Designing a Nanobody Against a YueH-like Protein

The target is a YueH-like protein from Jeotgalicoccus, or possibly one domain of it, with this sequence: MLTQTIKFNGTDCTAYTAKYEDTYIISIPELGFSMQMDSNQSDEEMTEELIMHLFTLLDEDESSYAAEVIQSAIKAEQGDNNGY

The site is a helical surface where exposed hydrophobic side chains lie among acidic ones. The binder is a nanobody (VHH) that starts as: QVQLVESGGALVQPGGSLRLSCAASGFTFSKYIMRWYRQAPGKEREWVAAISTSGRTKTYEDSVKGRFTISRDDARNTVYLQMNSLKPEDTAVYYCAAFEIPFGDDDLRFGGELHWGQGTQVTVSS

Structure prediction before any mutation:
Amino acid sequence: MLTQTIKFNGTDCTAYTAKYEDTYIISIPELGFSMQMDSNQSDEEMTEELIMHLFTLLDEDESSYAAEVIQSAIKAEQGDNNGY
Amino acid sequence: QVQLVESGGALVQPGGSLRLSCAASGFTFSKYIMRWYRQAPGKEREWVAAISTSGRTKTYEDSVKGRFTISRDDARNTVYLQMNSLKPEDTAVYYCAAFEIPFGDDDLRFGGELHWGQGTQVTVSS
């Protein structure tokens, strides 16, 4: 399970990302936010899916930033596991 | 040049239905998240609905869930907002927007470019 701090102006949130089979599960408890997405998507598709759901709670800049933090952690974990 | 043109705004009675259209040109429509916003008199512009580039994911502001449906037709470069069970509180100028994710940039903090239409007036009154 991955944990990332997301820093908004004046507030910090913690994103939790877990993978179960072919699904990522993402939770940000401080926002009351949760989602899941197919892990068999491109980096771009996963980033878009994150943004689409974060838009319900956050503005455009906040949504893009939070999606970047979460997707970068997923990408780094995938690189560590596969080596290539 | 990105262009977005909203249409379909009208005066309707409470409980009525209306379909808004937004015709897009000047960009590769299938690569953009499409969104609807609205601005009521004396209020800030607020988000209403969004649809992913593939059309598979749709998200809605809580007050319109179950009443409004966003859709897109990539062959016609058009996004729609079907509005049912209209209420006086839905009275606003409705804006179409296109959001491009800045893929290939390591820092999404600046966000993608958000492009706006001119707006179409929806008035819900008896």

Numbering runs sequentially along each chain, not by an antibody scheme. Target residues are always labelled as such, and all others are the binder's. At the start, the binding loops CDR1, CDR2 and CDR3 cover target Met52 and Phe55 and reach target Glu48 and Glu60 on either side.

Each trial makes substitutions in the parent, the best design so far, which changes only when a variant beats it. All structures and outcomes are computed, not measured by experiment.

Q: In trial 1, is it correct to say that Ile101Leu/Leu108Phe/Gly112Glu is predicted to outperform the parent?

A: No, predicted performance is on par. In CDR3, Leu101 keeps the contact with target Glu48 but loses target Ile51. Phe108 gives up leucine's packing against target Ser64 and Glu68, and position 112 stays unengaged. The lost contacts appear to matter little in this parent.

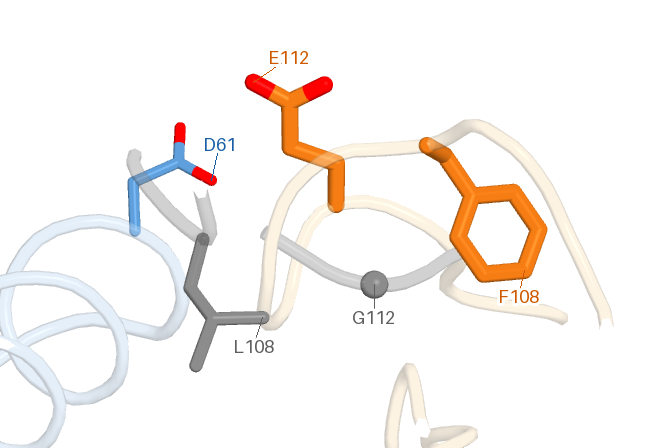
Leu108Phe and Gly112Glu are shown with target Asp61, with old side chains gray, new ones orange and target residues blue. In every panel, a dashed line is a polar contact in that particular model; the text counts only contacts that most of the models share.

Q: In trial 2, would Ile101Leu/Asp107Phe/Phe110Met make modelled binding worse or better?

A: Neither better nor worse. Leu101 again loses target Ile51, while framework Trp47 gains target Phe55. Further along CDR3, position 107 makes no lasting contact and position 110 only grazes target Asp61, before and after, which may explain the tolerance.

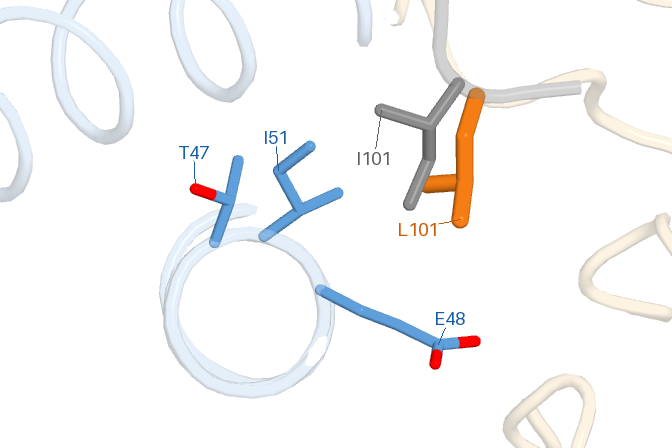
Ile101Leu is shown with target Thr47, Glu48 and Ile51.

Q: In trial 3, is Ile51Leu/Phe99Ile/Leu108Val bad news for predicted binding?

A: Yes, it is bad news. Phe99 in CDR3 rests against target Phe55 and Glu60, whereas Ile99 holds neither, and Ile33 also loses target Phe55. Val108 drops its contacts, and position 51 in CDR2 remains marginal. Since losing the contacts at 108 is tolerated in trial 1, the missing aromatic ring is the likelier cause.

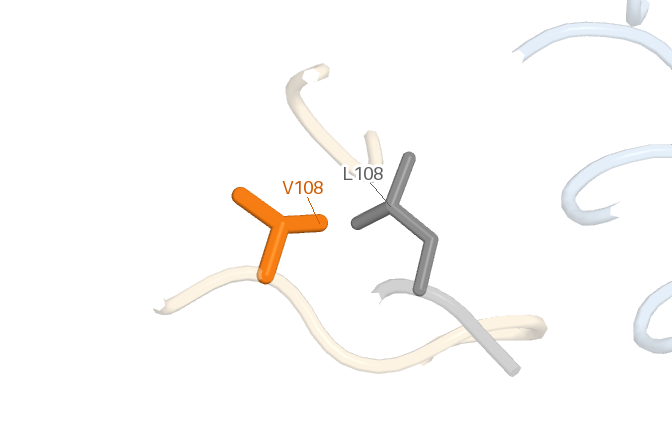
Leu108Val is shown, with no target residue close enough to draw.

Q: In trial 4, is it correct to expect Arg35Met/Leu108Ile/Gly112Phe to outperform the parent?

A: Yes, it is predicted to bind better and becomes the parent. Met35 in CDR1 gives up arginine's salt bridge to target Glu60 but stays against target Phe55, where Trp47 and Ala50 now join it. Ile108 contacts target Glu68, and Phe112 brushes target Ser64. A more hydrophobic surround may suit the target's exposed ring, though no substitution is tested alone.

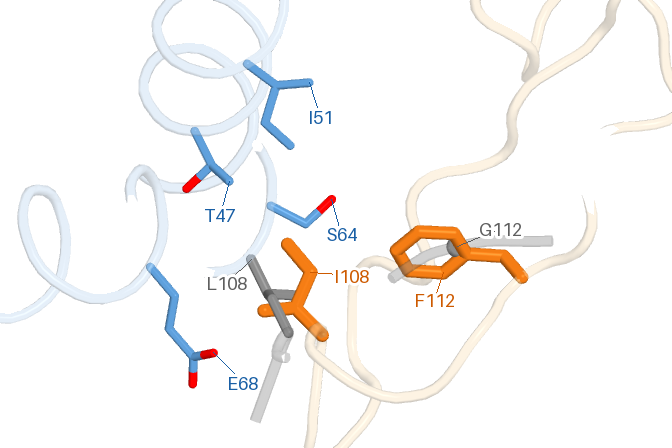
Leu108Ile and Gly112Phe are shown with target Thr47, Ile51, Ser64 and Glu68.

Q: In trial 5, would Met35Arg/Arg56Lys/Phe99Leu make predicted binding worse or better?

A: Worse. Arg35 restores the salt bridge to target Glu60, but Leu99 loses its packing there, retaining only target Phe55. In CDR2, Lys56 lacks arginine's hydrogen bond to target Gln41. The recovered charge pair apparently cannot offset the other changes.

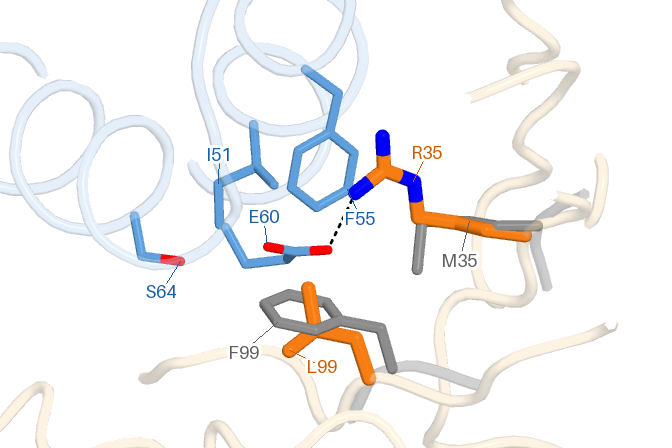
Phe99Leu and Met35Arg are shown with target Ile51, Phe55, Glu60 and Ser64.

Q: In trial 6, may I ask whether Ile33Trp/Thr53His/Thr57His is bad news for modelled binding?

A: Yes, very bad news. In the parent, Ile33 in CDR1 lies against target Glu48, Met52 and Phe55, while Thr53 and Thr57 in CDR2 hydrogen-bond to target Glu48 and Glu49, respectively. The variant cannot be placed reliably, so its contacts are unknown. Bulky rings plausibly crowd this close-fitting region.

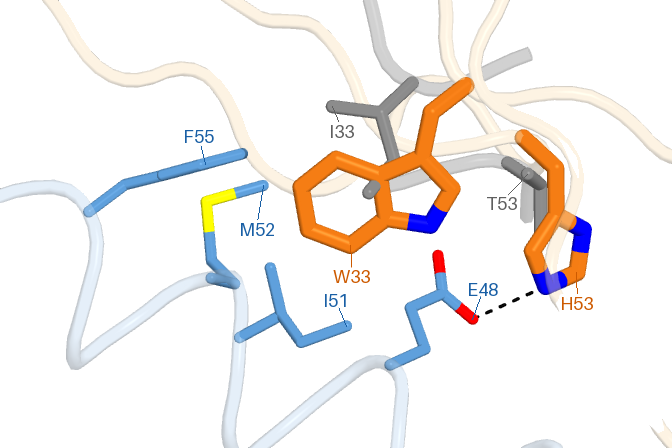
Ile33Trp and Thr53His are shown with target Glu48, Ile51, Met52 and Phe55.

Q: In trial 7, is it correct that Thr59Leu/Phe103Tyr/Ile108Asn beats the parent in predicted binding?

A: No, it falls far short. Leu59 in CDR2 still contacts target Met52 and His53 but loses threonine's hydrogen bond to the target backbone. Tyr103 in CDR3 keeps target Glu44, while polar Asn108 scarcely reaches target Glu68. Framework Tyr37 loses its hydrogen bond to target Glu60, and Trp47 and Ala50 leave target Phe55, suggesting a wider loosening.

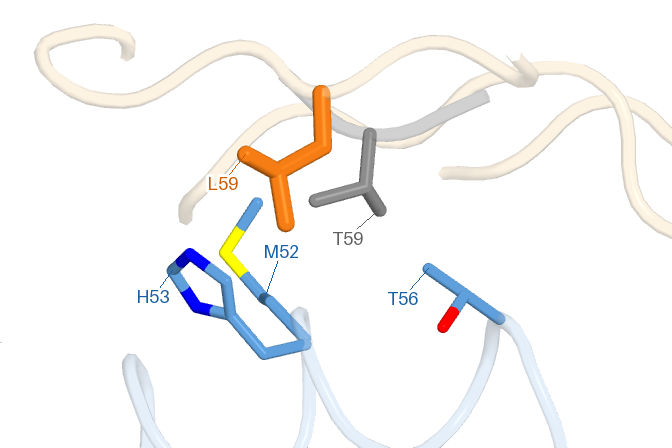
Thr59Leu is shown with target Met52, His53 and Thr56.

Q: In trial 8, would Met35Arg/Arg56Lys/Phe112Gln be expected to make binding worse or better?

A: Worse. Arg35 meets target Phe55 without forming a salt bridge, and neither Lys56 nor Gln112 holds a contact. Trp47 and Ala50 lose target Phe55. Trial 5 shares the first two substitutions, which casts suspicion on that pair without separating them.

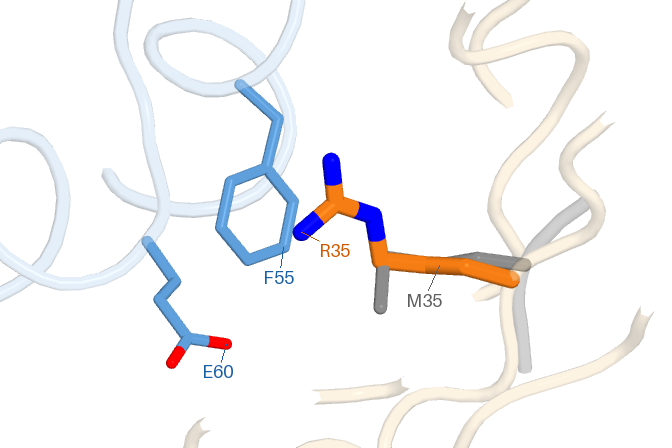
Met35Arg is shown with target Phe55 and Glu60.

Q: In trial 9, is Lys58Ile/Thr59Met/Glu100Arg bad news for computed binding?

A: No, it is good news, and this variant becomes the parent. Met59 gives up the hydrogen bond to the backbone of target Met52 but spans target Met52, His53 and Thr56, perhaps because its flexible chain follows the helix surface. Neighboring Ile58 remains marginal. Arg100 in CDR3 has no lasting contact, though replacing a negative charge with a positive one could suit this acidic target.

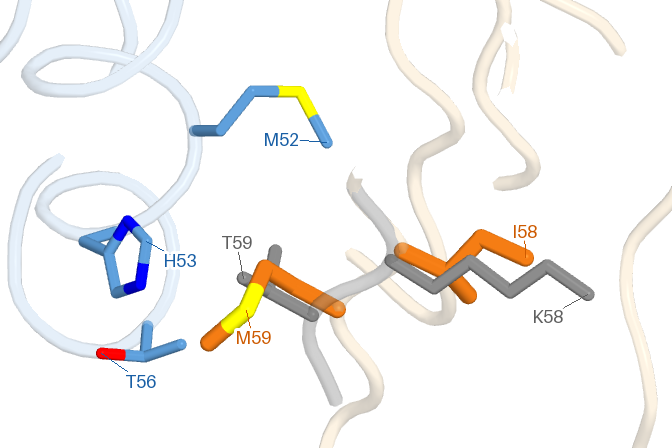
Thr59Met and Lys58Ile are shown with target Met52, His53 and Thr56.

Q: In trial 10, is it correct to expect Ser52Tyr/Phe110Ile/Phe112Met to outperform the parent?

A: No, it is predicted to do far worse. In the parent, Ser52 in CDR2 sits against target Glu48 and Met52, Phe110 is unengaged, and Phe112 now lies on target Glu60 and Asp61. No dependable arrangement emerges for the variant. Tyrosine may be too large for serine's place, and losing the ring at 112 may contribute.

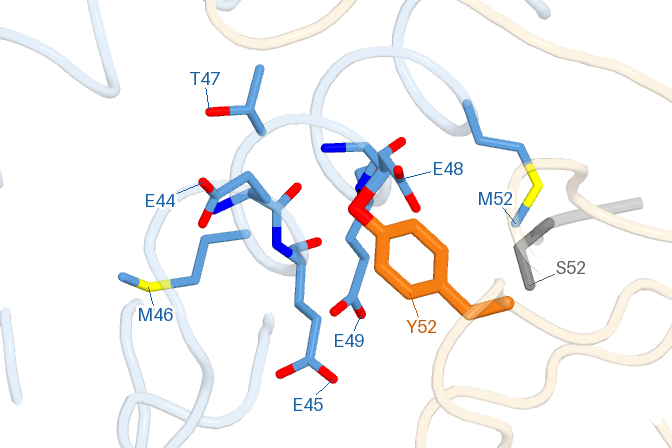
Ser52Tyr is shown with nearby target residues, including Glu48, Glu49 and Met52.

Q: In trial 11, would Ala50Asp/Phe99Ser/Phe112Ser make modelled binding worse or better?

A: Far worse. The serines remove rings that cover target Ile51, Phe55, Glu60 and Asp61. Asp50 in CDR2 puts a charge where alanine touches hydrophobic target Met52. Either change could be costly, but the variant's placement is too uncertain to tell.

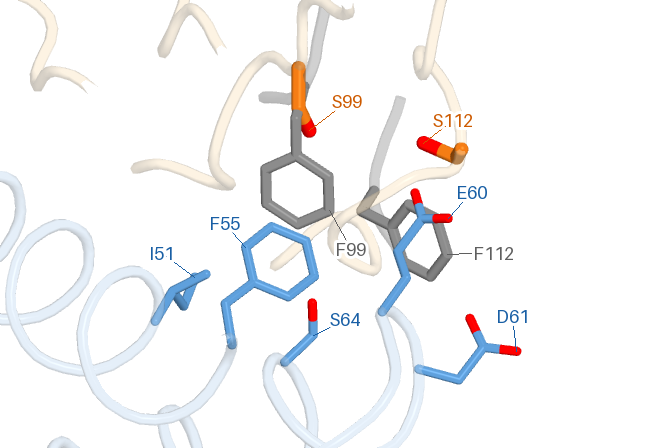
Phe112Ser and Phe99Ser are shown with target Ile51, Phe55, Glu60, Asp61 and Ser64.

Q: In trial 12, may I ask whether Ile33Asn/Ala50Trp/Phe103Lys is bad news for predicted binding?

A: Yes, by a wide margin. Asn33 gains a hydrogen bond to target Glu48, and Trp50 gains one to the backbone of target Met52. However, the binder shifts, separating Tyr37 from target Glu60 and Trp47 from target Phe55. Lys103 also loses phenylalanine's packing against target Glu44 and Thr47. The new hydrogen bonds seem poor compensation for a disturbed fit.

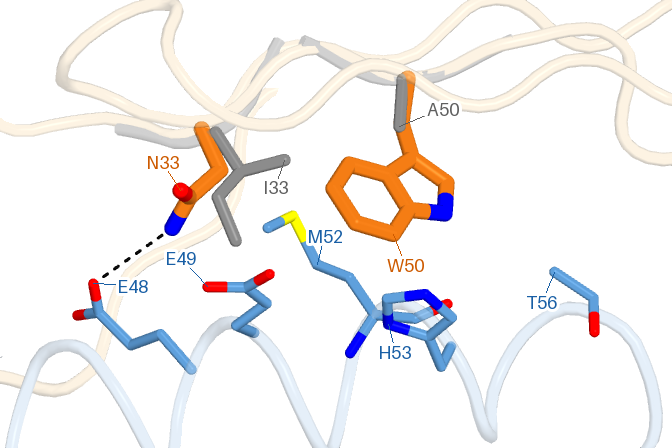
Ile33Asn and Ala50Trp are shown with target Glu48, Glu49, Met52, His53 and Thr56.

Q: In trial 13, is it correct that Met59Thr/Phe99Leu/Phe112Gly beats the parent in computed binding?

A: No, it underperforms. Thr59 recovers its hydrogen bond to the target backbone but loses target His53 and Thr56. Leu99 only skims target Ile51, Phe55 and Ser64, and Gly112 holds nothing. All three side chains shrink, so reduced packing is a reasonable explanation.

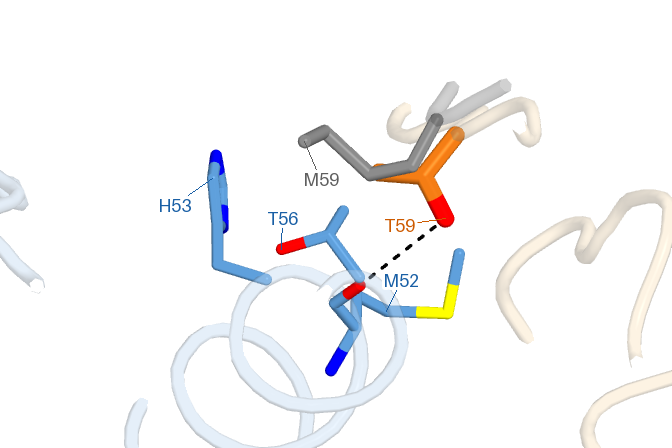
Met59Thr is shown with target Met52, His53 and Thr56.

Q: In trial 14, would Asp107Gly/Arg109Asn/Phe110Ile make predicted binding worse or better?

A: Better, and this variant becomes the parent. Unlike the unengaged Arg109, Asn109 contacts target Thr47 and Glu68 and hydrogen-bonds to the backbone of target Ser64. Ile108 now also reaches target Gln71 and Lys75, while position 110 stays free. Gly107 grazes target Asp43 and Glu44, where aspartate would probably be repelled. Together, the substitutions may let CDR3 settle closer.

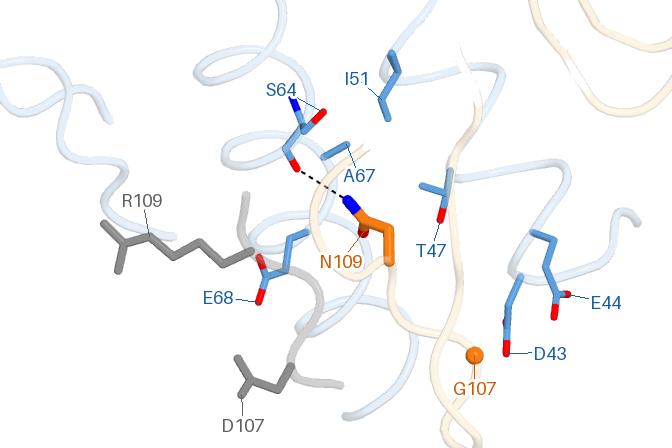
Arg109Asn and Asp107Gly are shown with target residues including Asp43, Glu44, Thr47, Ser64 and Glu68.

Q: In trial 15, is Met59Thr/Ile108Ser/Phe112Arg bad news for modelled binding?

A: Yes, it is bad news. Ser108 loses isoleucine's contacts with target Glu68, Gln71, Ser72 and Lys75. Thr59 trades target Thr56 for its old hydrogen bond, and Arg112 replaces ring packing with a salt bridge to target Asp61. Again, polar gains appear not to repay lost packing.

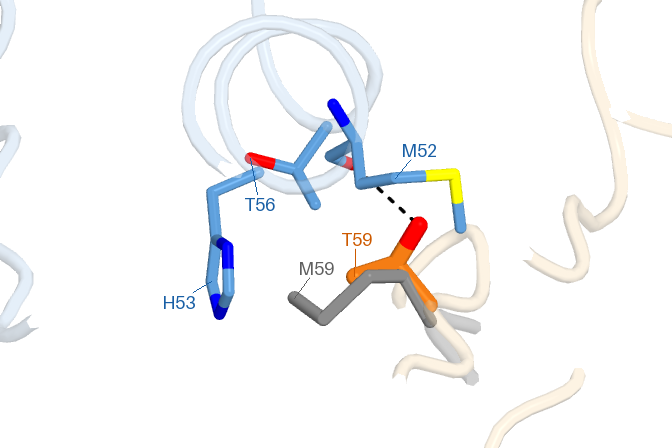
Met59Thr is shown with target Met52, His53 and Thr56.

Q: In trial 16, is it correct to expect Met35Arg/Met59Thr/Asn109Arg to outperform the parent?

A: No, predicted binding is far worse. Arg109 forms a salt bridge to target Glu68 but loses target Thr47 and the hydrogen bond to target Ser64. Arg35 touches target Phe55 and Glu60 without a salt bridge, and Thr59 regains its hydrogen bond but covers less of the helix. Simply adding positive charge seems insufficient, even against an acidic surface.

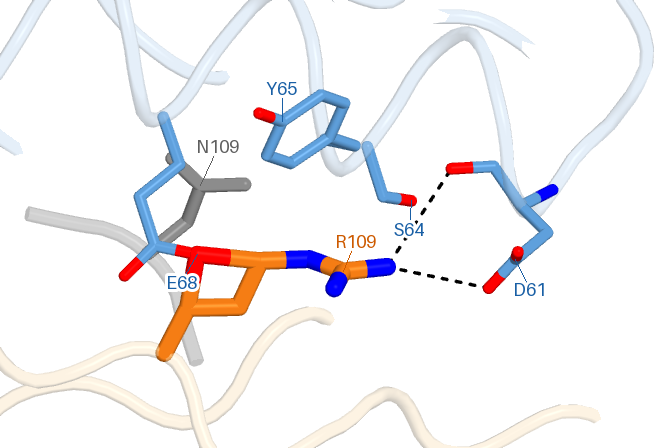
Asn109Arg is shown with target Asp61, Ser64, Tyr65 and Glu68.

Q: In trial 17, would Ala50Ile/Ile101Leu/Phe112Ser make computed binding worse or better?

A: Much worse. Ile50 still meets target Met52, Leu101 loses target Ile51, and Ser112 only brushes the patch that phenylalanine covers. Tyr37 and Thr57 lose their hydrogen bonds. Because Leu101 is tolerated in trials 1 and 2, extra bulk at 50 or the missing ring at 112 is the likelier cause.

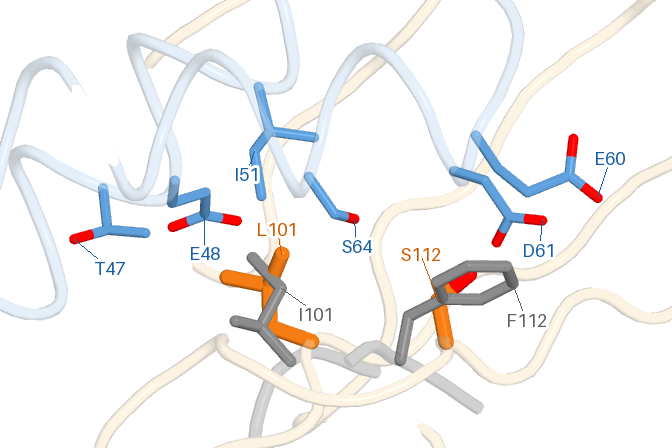
Ile101Leu and Phe112Ser are shown with target Thr47, Glu48, Ile51, Glu60, Asp61 and Ser64.

Q: In trial 18, may I ask whether Ile33Asp/Phe103Leu/Phe112Asn is bad news for predicted binding?

A: Yes, very bad news. Asp33 keeps isoleucine's neighbors but brings a negative charge close to target Glu48, probably causing repulsion. Leu103 loses target Thr47, and Asn112 exchanges packing against target Glu60 and Asp61 for a hydrogen bond to target Ser64. Arg56 also loses its salt bridge to target Glu45.

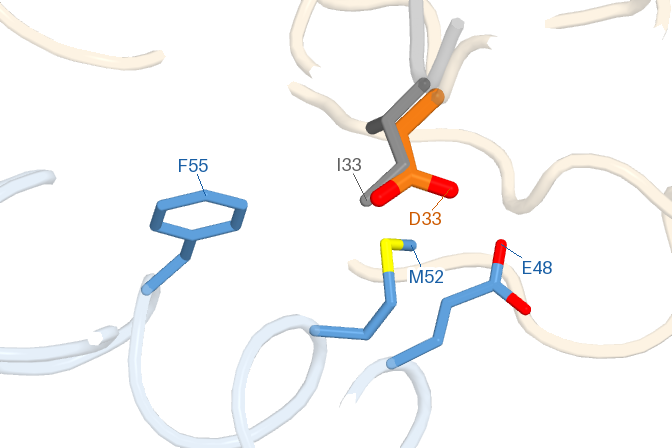
Ile33Asp is shown with target Glu48, Met52 and Phe55.

The best design overall comes from trial 14 and carries Arg35Met/Lys58Ile/Thr59Met/Glu100Arg/Asp107Gly/Leu108Ile/Arg109Asn/Phe110Ile/Gly112Phe. It is predicted to bind far better than the starting design, with a confidently modelled interface. Its sequence is: QVQLVESGGALVQPGGSLRLSCAASGFTFSKYIMMWYRQAPGKEREWVAAISTSGRTIMYEDSVKGRFTISRDDARNTVYLQMNSLKPEDTAVYYCAAFRIPFGDDGINIGFELHWGQGTQVTVSS

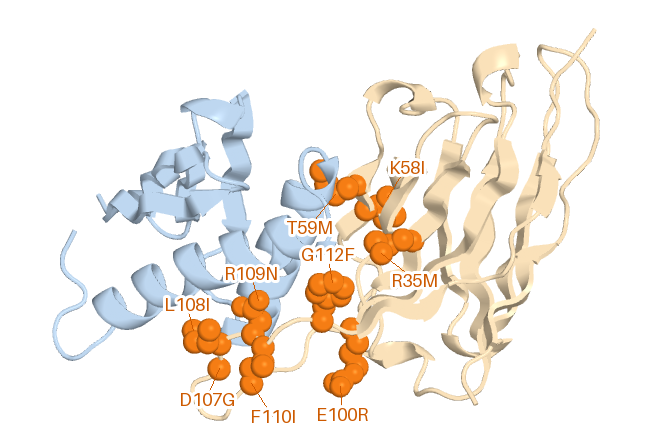
The final complex is shown with the target pale blue, the binder pale orange and side chains that differ from the start as orange spheres.

The predictions favor a hydrophobic center over target Met52 and Phe55, formed by Ile33, Met35, Trp47, Met59 and aromatic Phe99, with small side chains at 50 and 52. Around it, they favor polar partners for the target's acids: Tyr37 for target Glu60, Thr53 for target Glu48, Arg56 for target Glu45 and Thr57 for target Glu49. In CDR3, they favor aliphatic side chains at 101 and 108, phenylalanine at 103 and 112, and glycine at 107 together with asparagine at 109.

Because the substitutions come in groups, each preference is an inference. Taken together, the predictions argue against adding bulk at 50 or 52, placing acids at 33 or 50, removing the rings at 99 or 112, and giving up broad packing for an isolated salt bridge or hydrogen bond.